Mutations in an antibody Fv modelled against a Planctomycetota ferredoxin

The target is a ferredoxin from Planctomycetota, possibly a single domain of it: MSKFTHHIFVCNKCKPPKHLRDGKHDSAKLRAALKKEIKRLGLKAQVRANDSGCLDQCDDGQVVVIYPQAIWYGGVTEGDAERIIHETILAGKVLEDLQIPSERLGCGKVTKKMESESSSAPSPSS

The starting Fv has a heavy chain (HC) and a light chain (LC), each numbered sequentially: VH: EVQLVESGGGLVQPGGSLRLSCAASGFTFSSIFVHWVRQAPGKGLEWVASIYLYVSRTSYADSVKGRFTISADTSKNTAYLQMNSLRAEDTAVYYCARWNAAFFLNPSNPNDGIYWGQGTLVTVSS VL: DIQMTQSPSSLSASVGDRVTITCRASQSLTSLIAWYQQKPGKAPKLLIYSASNLQSGVPSRFSGSRSGTDFTLTISSLQPEDFATYYCQQFDFSPALLTFGQGTKVEIK

This is the structural model for those sequences.
């Protein structure tokens, strides 16, 4: 399987939601909060939080993804870190209020149509 | 050392109520599930209810929905099963079981194991 | 609801026999399958967690395996202390659903 049961990637190019852009929220604080709780629970060998760089999802920032589960969260701040660890990582619950709808992910996006009769299909995202 | 003690069992008439308690010691983490599991005389194990203590998320077997309520007081390290509208078929030994969700990710912590109480007998009869 | 169908309901065996008990889940929710041993008047004792992991202090003659929605507990060489009732159990963290098989009574032949 994978090296970690849960690998959490924190986009370090995303900004928090506009209503929280007061200078008090950033991806470094979010990642630090995740790491703190992982360490406190003794899970460092099983659960990892890393920076990812851009995940091409900045409109939904801050973005956190969890693999191999393929969970995509948006609008995340450091205040969500404990809830993500306890409910998603430990209890297996996808937090619906944070989940990015699949139609906004690459595989679900509608590719801008050309005016010709050529077919167009949504691009899969990676 | 983790210990679980159930109490509150006894004889009750149909339609009556009982409140079971499951008191625990030795736990240091907030990521605990508590389960009530019952066993009628000569029968198998039947799940009754669960609570995830971090957010007080509850689940119930169909046979007890609307009649039983699981709850917890984390300051007293105690979970409860309120049983209302009792029926003869509710007669059973009731066990509480506690486990830490982190155990399934990292079983090396001695406080994270799966623990069962000794059971408490509930008899519902006229 | 998820159903765990356990078979056989009982079996007779001699000391030294290989014993196999099977559970089938009506749908596969997680790998969080456990096997318990229970003796009369006692609480269940955990043998196997997460389908195949041996609990600390449980003899190595016990093993668990999974194939799709079929789960198997094997006792490689039955001992006198192994005559008991065995239960499989599935747990799904969300919505915190816990389901037991009907049990298998292992009796002396």
């Amino acid at each position: 399987m994978s090296k970690f049961t849960h690998h959490i990637f924190v986009c370090n190019k995303c900004k928090p939601p506009k209503h929280l852009r007061d200078g008090k929220h950033d991806s470094a604080k979010l990642r630090a909060a995740l790491k703190k709780e992982i360490k406190r629970l003794g899970l460092k060998a099983q659960v990892r939080a890393n920076d990812s760089g851009c995940l091409d999802q900045c409109d939904d920032g801050q973005v956190v993804v969890i693999y191999p589960q393929a969970i995509w969260y948006g609008g995340v701040t450091e205040g969500d870190a404990e809830r993500i660890i306890h409910e998603t990582i430990l209890a297996g619950k996808v937090l619906e209020d944070l989940q990015i709808p699949s139609e906004r992910l690459g595989c679900g996006k509608v590719t801008k149509k050309m005016e010709s009769e050529s077919s167009s299909a949504p691009s899969p995202s990676s | 050392e983790v210990q679980l003690v159930e109490s509150g069992g006894g004889l009750v008439q149909p339609g009556g109520s009982l409140r079971l308690s499951c008191a625990a010691s030795g736990f240091t983490f907030s990521s605990i599930f508590v389960h009530w599991v019952r066993q009628a005389p000569g029968k198998g194990l039947e799940w009754v209810a669960s609570i995830y203590l971090y957010v007080s998320r509850t689940s119930y077997a169909d046979s007890v929905k609307g009649r039983f309520t699981i709850s917890a007081d984390t300051s007293k390290n105690t979970a409860y099963l309120q049983m209302n509208s009792l029926r003869a078929e509710d007669t059973a030994v009731y066990y509480c079981a506690r486990w830490n969700a982190a155990f399934f990710l990292n079983p090396s912590n001695p406080n994270d194991g799966i623990y069962w109480g000794q059971g408490t007998l509930v008899t519902v009869s006229s | 609801d998820i159903q765990m169908t356990q078979s056989p309901s009982s079996l007779s065996a001699s000391v030294g026999d290989r014993v196999t008990i099977t559970c089938r889940a009506s749908q596969s929710l997680t790998s969080l399958i456990a096997w318990y041993q229970q003796k009369p008047g006692k609480a269940p004792k955990l043998l196997i967690y997460s389908a195949s992991n041996l609990q600390s202090g449980v003899p190595s003659r016990f093993s668990g395996s999974r194939s799709g929605t079929d789960f198997t507990l094997t006792i490689s060489s039955l001992q006198p202390e192994d005559f008991a009732t065995y239960y499989c159990q599935q747990f799904d963290f969300s919505p915190a659903l816990l389901t037991f098989g009907q049990g298998t009574k292992v009796e002396i032949k």

Every structure and every effect on binding described here comes from computation, not from experiment.

The first mutation is HC L105T, in CDR-H3, where the leucine lies against the target's Thr5, His6, Leu43 and Gln46. With L105T in place, the binder is predicted to underperform the starting design, which remains the current lead. The mutant has no reliable modelled pose, so its contacts cannot be read. Threonine is shorter and more polar than leucine, and probably covers this partly nonpolar patch less well.

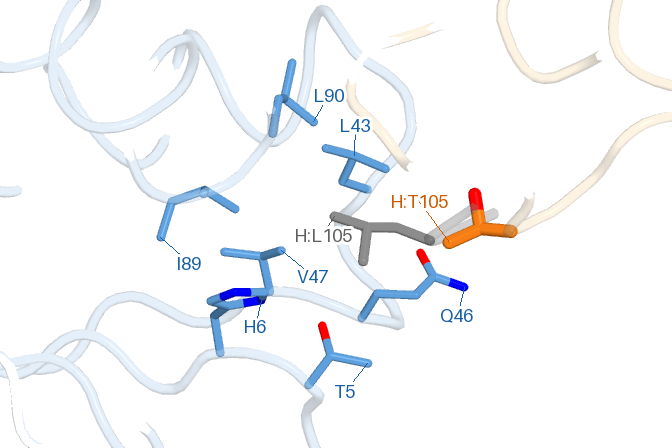
HC L105T laid onto the earlier design's pose near target Thr5, His6, Leu43 and Gln46, with the old side chain gray, the new one orange and target residues blue. Dashes in these pictures mark polar contacts in a single prediction; the text counts only contacts that most of the models share.

HC N106R changes the neighbouring asparagine, which hydrogen-bonds to the backbone of target Gly42 and touches Gln46. If the binder undergoes this mutation, its complex is predicted to form more readily, and the mutant becomes the current lead. The arginine hydrogen-bonds to the backbone of target Leu41 and rests against Leu43, while HC Ser31 gains a hydrogen bond to target His86. Leu41 sits where a helix gives way to a loop. Such places often expose backbone carbonyls, which would suit a long, positively charged donor.

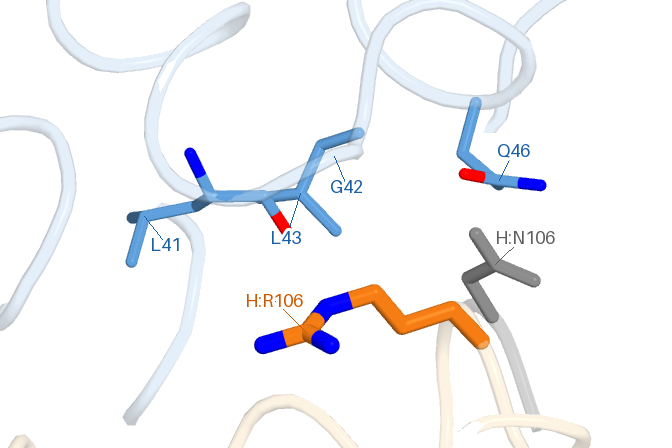
HC N106R with target Leu41, Gly42, Leu43 and Gln46.

HC F33V + Y54F alters two aromatic residues. Phe33 in CDR-H1 covers target Ala91, and Tyr54 in CDR-H2 lies along the target helix at Arg83, His86 and Glu87. With this pair, the binder is expected to grip the target less well than the current lead. It adopts a different pose, in which Val33 only grazes Ala91 and Phe54 meets target Val94. The loss of the ring at 33, the hydroxyl at 54 or both could be responsible.

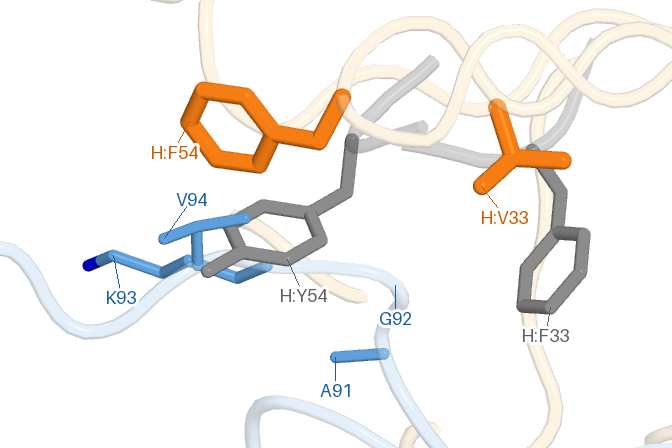
HC F33V + Y54F, with the old binder laid onto the new pose, near target Ala91, Gly92, Lys93 and Val94.

HC S31R + LC S94N replaces the HC serine bonded to target His86 and the CDR-L3 serine that touches target Lys93. With both in place, the binder is predicted to fall far short of the current lead. No dependable pose emerges to explain this. Arginine may be too bulky beside His86, but its effect cannot be separated from that of the LC mutation.

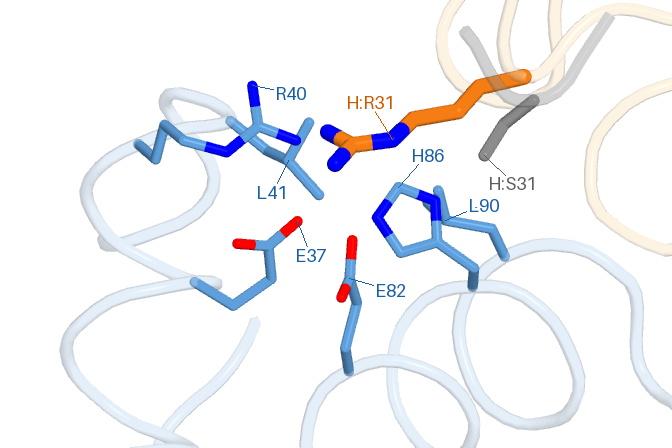
HC S31R laid onto the earlier design's pose, near target Glu37, Arg40, Leu41, Glu82, His86 and Leu90.

LC F93R replaces a CDR-L3 phenylalanine that leans on target Ala91. The complex is predicted to form far more readily, and this mutant takes over as the current lead. The arginine keeps the Ala91 contact and adds hydrogen bonds to the backbone of target Ile89 and Leu90. These residues lie in the last turn of a helix, where carbonyls lack their usual helical partners. Arginine probably caps that helix end, which a phenyl ring cannot do.

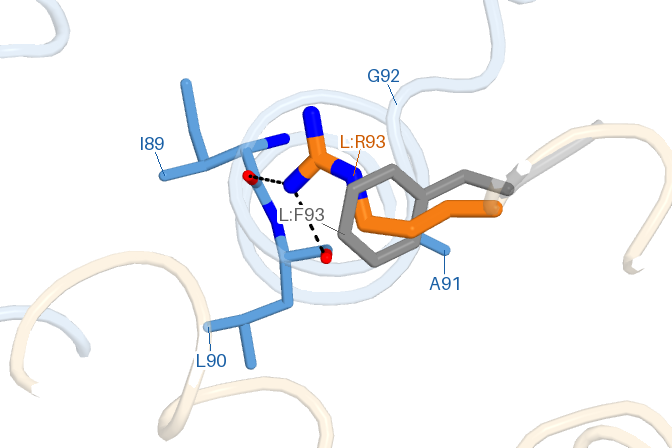
LC F93R with target Ile89, Leu90, Ala91 and Gly92.

HC R57Y changes a CDR-H2 arginine that forms a salt bridge with target Glu87 and also lies against the like-charged Lys93. With tyrosine here, the binder has a weaker predicted grip than the current lead. Tyr57 hardly reaches Lys93 and the salt bridge is gone, although LC Arg93 picks up a contact with target Gly92. Pairing with Glu87 seems to be worth more than any repulsion from the lysine costs.

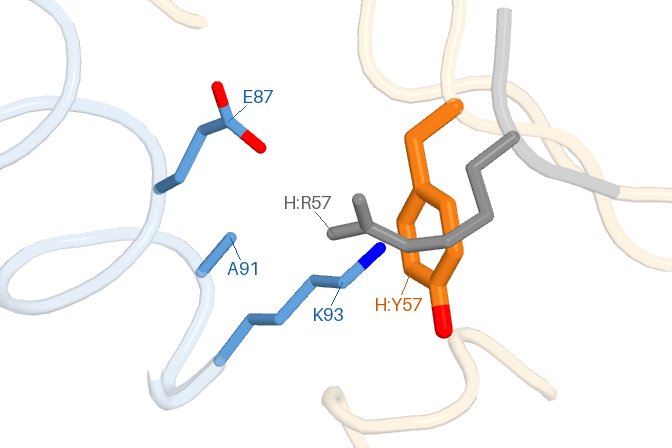
HC R57Y with target Glu87, Ala91 and Lys93.

HC F33L changes only the ring that covers target Ala91. With F33L in place, the binder is computed to perform far below the current lead. Leucine makes no lasting target contact, and the pose shifts. HC Ser31 and Tyr52 lose their hydrogen bonds to target His86, and HC Tyr54 leaves Arg83. The phenyl ring probably supplies a reach and shape that keep these neighbouring contacts aligned.

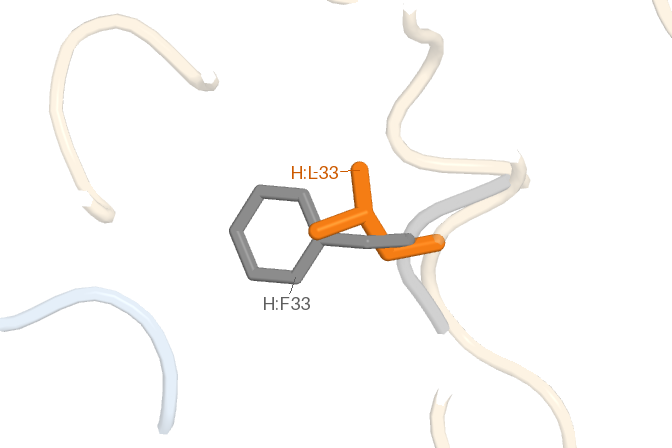
HC F33L, with the old binder laid onto the new pose and no target residue close enough to draw.

HC S31G removes the side chain that hydrogen-bonds to target His86. If the binder undergoes this mutation, the complex is expected to form less readily than with the current lead. Glycine barely brushes the histidine. The likely cost is the loss of side-chain contact here, perhaps along with added flexibility in CDR-H1.

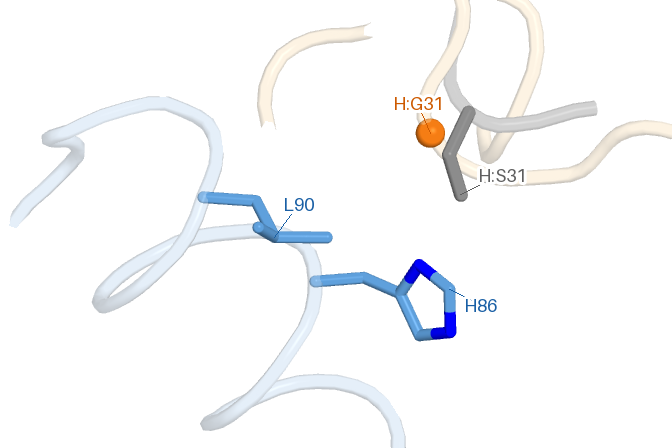
HC S31G with target His86 and Leu90.

HC F33I puts a beta-branched side chain in place of the phenylalanine over target Ala91. With it, the modelled grip is far weaker than that of the current lead. Ile33 holds no steady contact and the pose moves. HC Tyr52 loses its bond to the His86 backbone and HC Tyr54 loses Arg83 and Glu87, while HC Leu105 gains target Ile89. Together with the leucine result, this suggests that hydrophobicity alone is not enough at position 33.

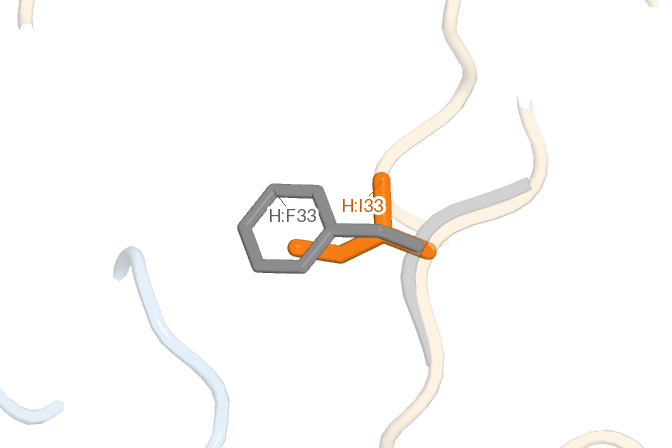
HC F33I, with the old binder laid onto the new pose and no target residue near enough to show.

HC S30E + V55S changes a CDR-H1 serine with no stable target contact and a CDR-H2 valine that sits against target Glu87. With the pair in place, the binder is predicted to outbind the current lead, and so replaces it. Glu30 forms a salt bridge with target Arg40 and touches His86, although it also comes near the like-charged Glu37. Ser55 hydrogen-bonds to Glu87, which HC Tyr52 now contacts as well. Each mutation gives a charged target residue a suitable partner, so either or both may account for the gain.

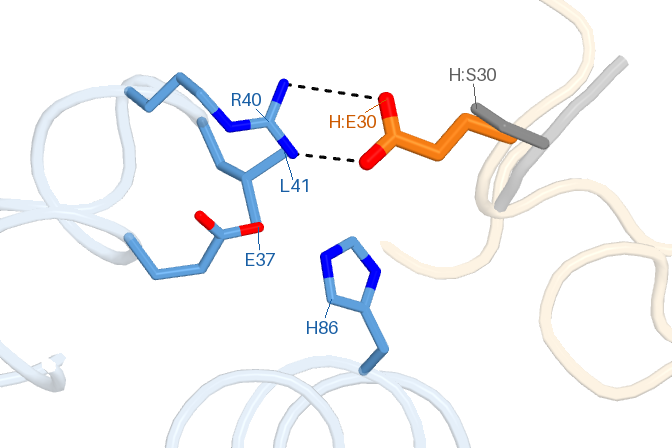
HC S30E with target Glu37, Arg40, Leu41 and His86.

HC Y52I replaces a CDR-H2 tyrosine that hydrogen-bonds to the backbone of target His86 and lies across His86, Glu87 and Ala91. The complex is predicted to form far less readily than with the current lead. The binder takes a different pose, with Ile52 only skimming target Arg40. Tyrosine probably anchors the binder on this helix by combining a broad ring with a hydroxyl, and isoleucine offers neither.

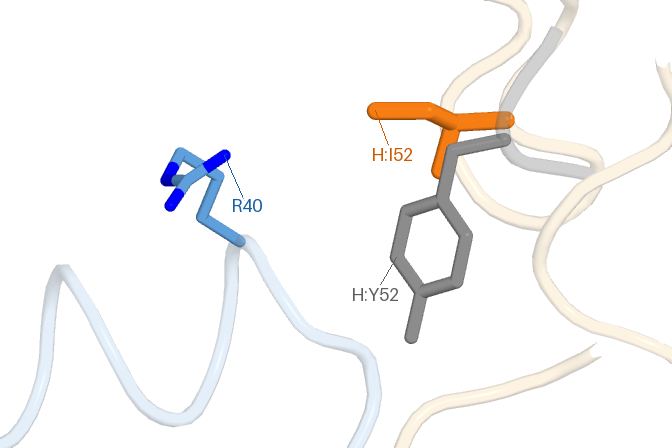
HC Y52I, with the old binder laid onto the new pose, near target Arg40.

HC S55R + R57E changes the serine that hydrogen-bonds to target Glu87 and the arginine that forms a salt bridge with it. With these mutations, the binder is expected to grip far less well than the current lead. Glu57 pairs with target Lys93, but Arg55 sits near the like-charged Arg83, and HC Tyr52 loses its Glu87 contact. The new salt bridge apparently cannot make up for leaving Glu87 unpartnered and bringing positive charges together, though the share of each mutation is unknown.

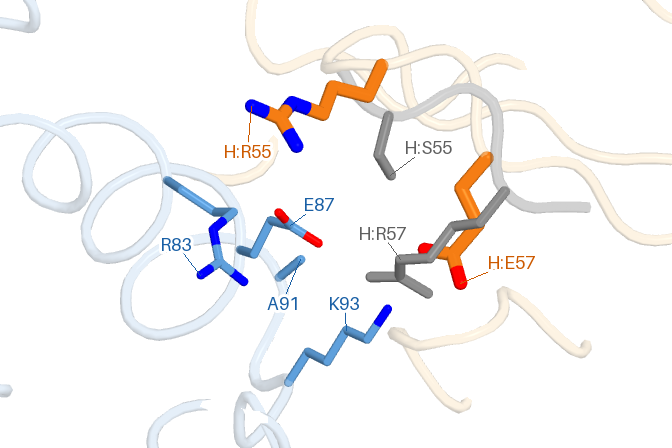
HC S55R + R57E with target Arg83, Glu87, Ala91 and Lys93.

HC S31N lengthens the side chain that hydrogen-bonds to target His86. With S31N in place, the binder is predicted to roughly match the current lead, which keeps its serine. Asn31 gives up the hydrogen bond and rests against target Leu90 instead. Since glycine fares worse, the position seems to benefit from a modest side chain that touches this helix, without strictly needing the bond to His86.

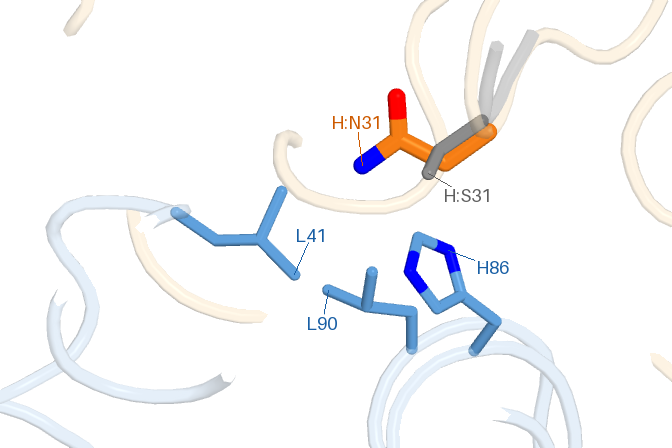
HC S31N with target Leu41, His86 and Leu90.

HC W99V shrinks a CDR-H3 tryptophan that has no persistent contact with the target. The complex is predicted to form about as readily as before, and the current lead is unchanged. Val99 also stays clear of the target, while HC Leu105 gains a contact with target Leu43. The position probably contributes little directly to the interface.

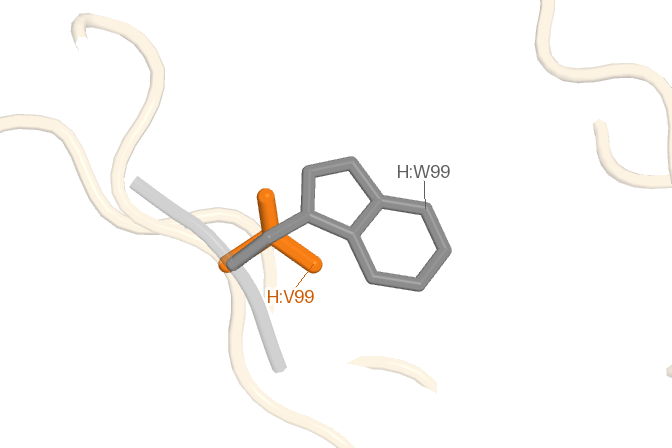
HC W99V, with no target residue close enough to draw.

The best design overall carries HC S30E + V55S + N106R and LC F93R. It has a confidently modelled interface and is predicted to bind far better than the starting Fv: VH: EVQLVESGGGLVQPGGSLRLSCAASGFTFESIFVHWVRQAPGKGLEWVASIYLYSSRTSYADSVKGRFTISADTSKNTAYLQMNSLRAEDTAVYYCARWNAAFFLRPSNPNDGIYWGQGTLVTVSS VL: DIQMTQSPSSLSASVGDRVTITCRASQSLTSLIAWYQQKPGKAPKLLIYSASNLQSGVPSRFSGSRSGTDFTLTISSLQPEDFATYYCQQFDRSPALLTFGQGTKVEIK

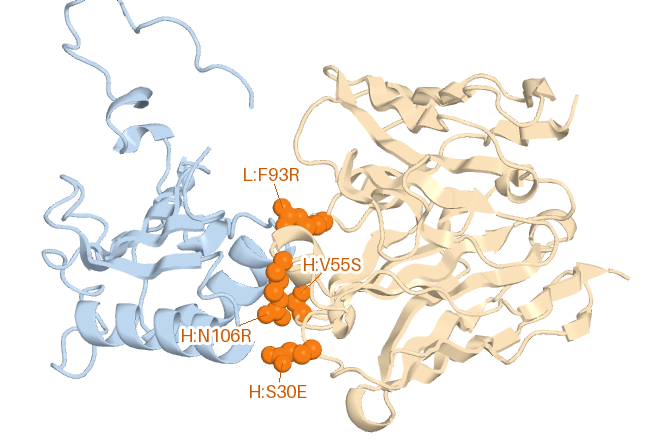
The whole final complex, with the target pale blue, the binder pale orange and side chains that differ from the start as orange spheres.

The predictions favor a binder centred on the target helix that runs through Glu82 to Ala91. They favor aromatic residues on this face, with phenylalanine at HC 33 over Ala91 and tyrosine at HC 52 against His86 and Glu87. HC Tyr54 and Ala101 also line the helix, but neither is tested alone. Target backbone at the helix ends appears to suit arginine, at LC 93 beside Leu90 and at HC 106 beside Leu41 and Gly42. Target Glu87 is best served by arginine at HC 57. Serine at HC 55 beside Glu87 and glutamate at HC 30 facing Arg40 are favored as a pair. HC 105 prefers leucine to threonine near target His6 and Gln46, HC 31 accepts serine or asparagine, and HC 99 tolerates valine.

The predictions argue most strongly against aliphatic replacements at HC 33 or 52, and against trading the Glu87 contacts for a salt bridge to target Lys93. They also disfavor tyrosine at HC 57, glycine at HC 31 and the combination HC S31R + LC S94N.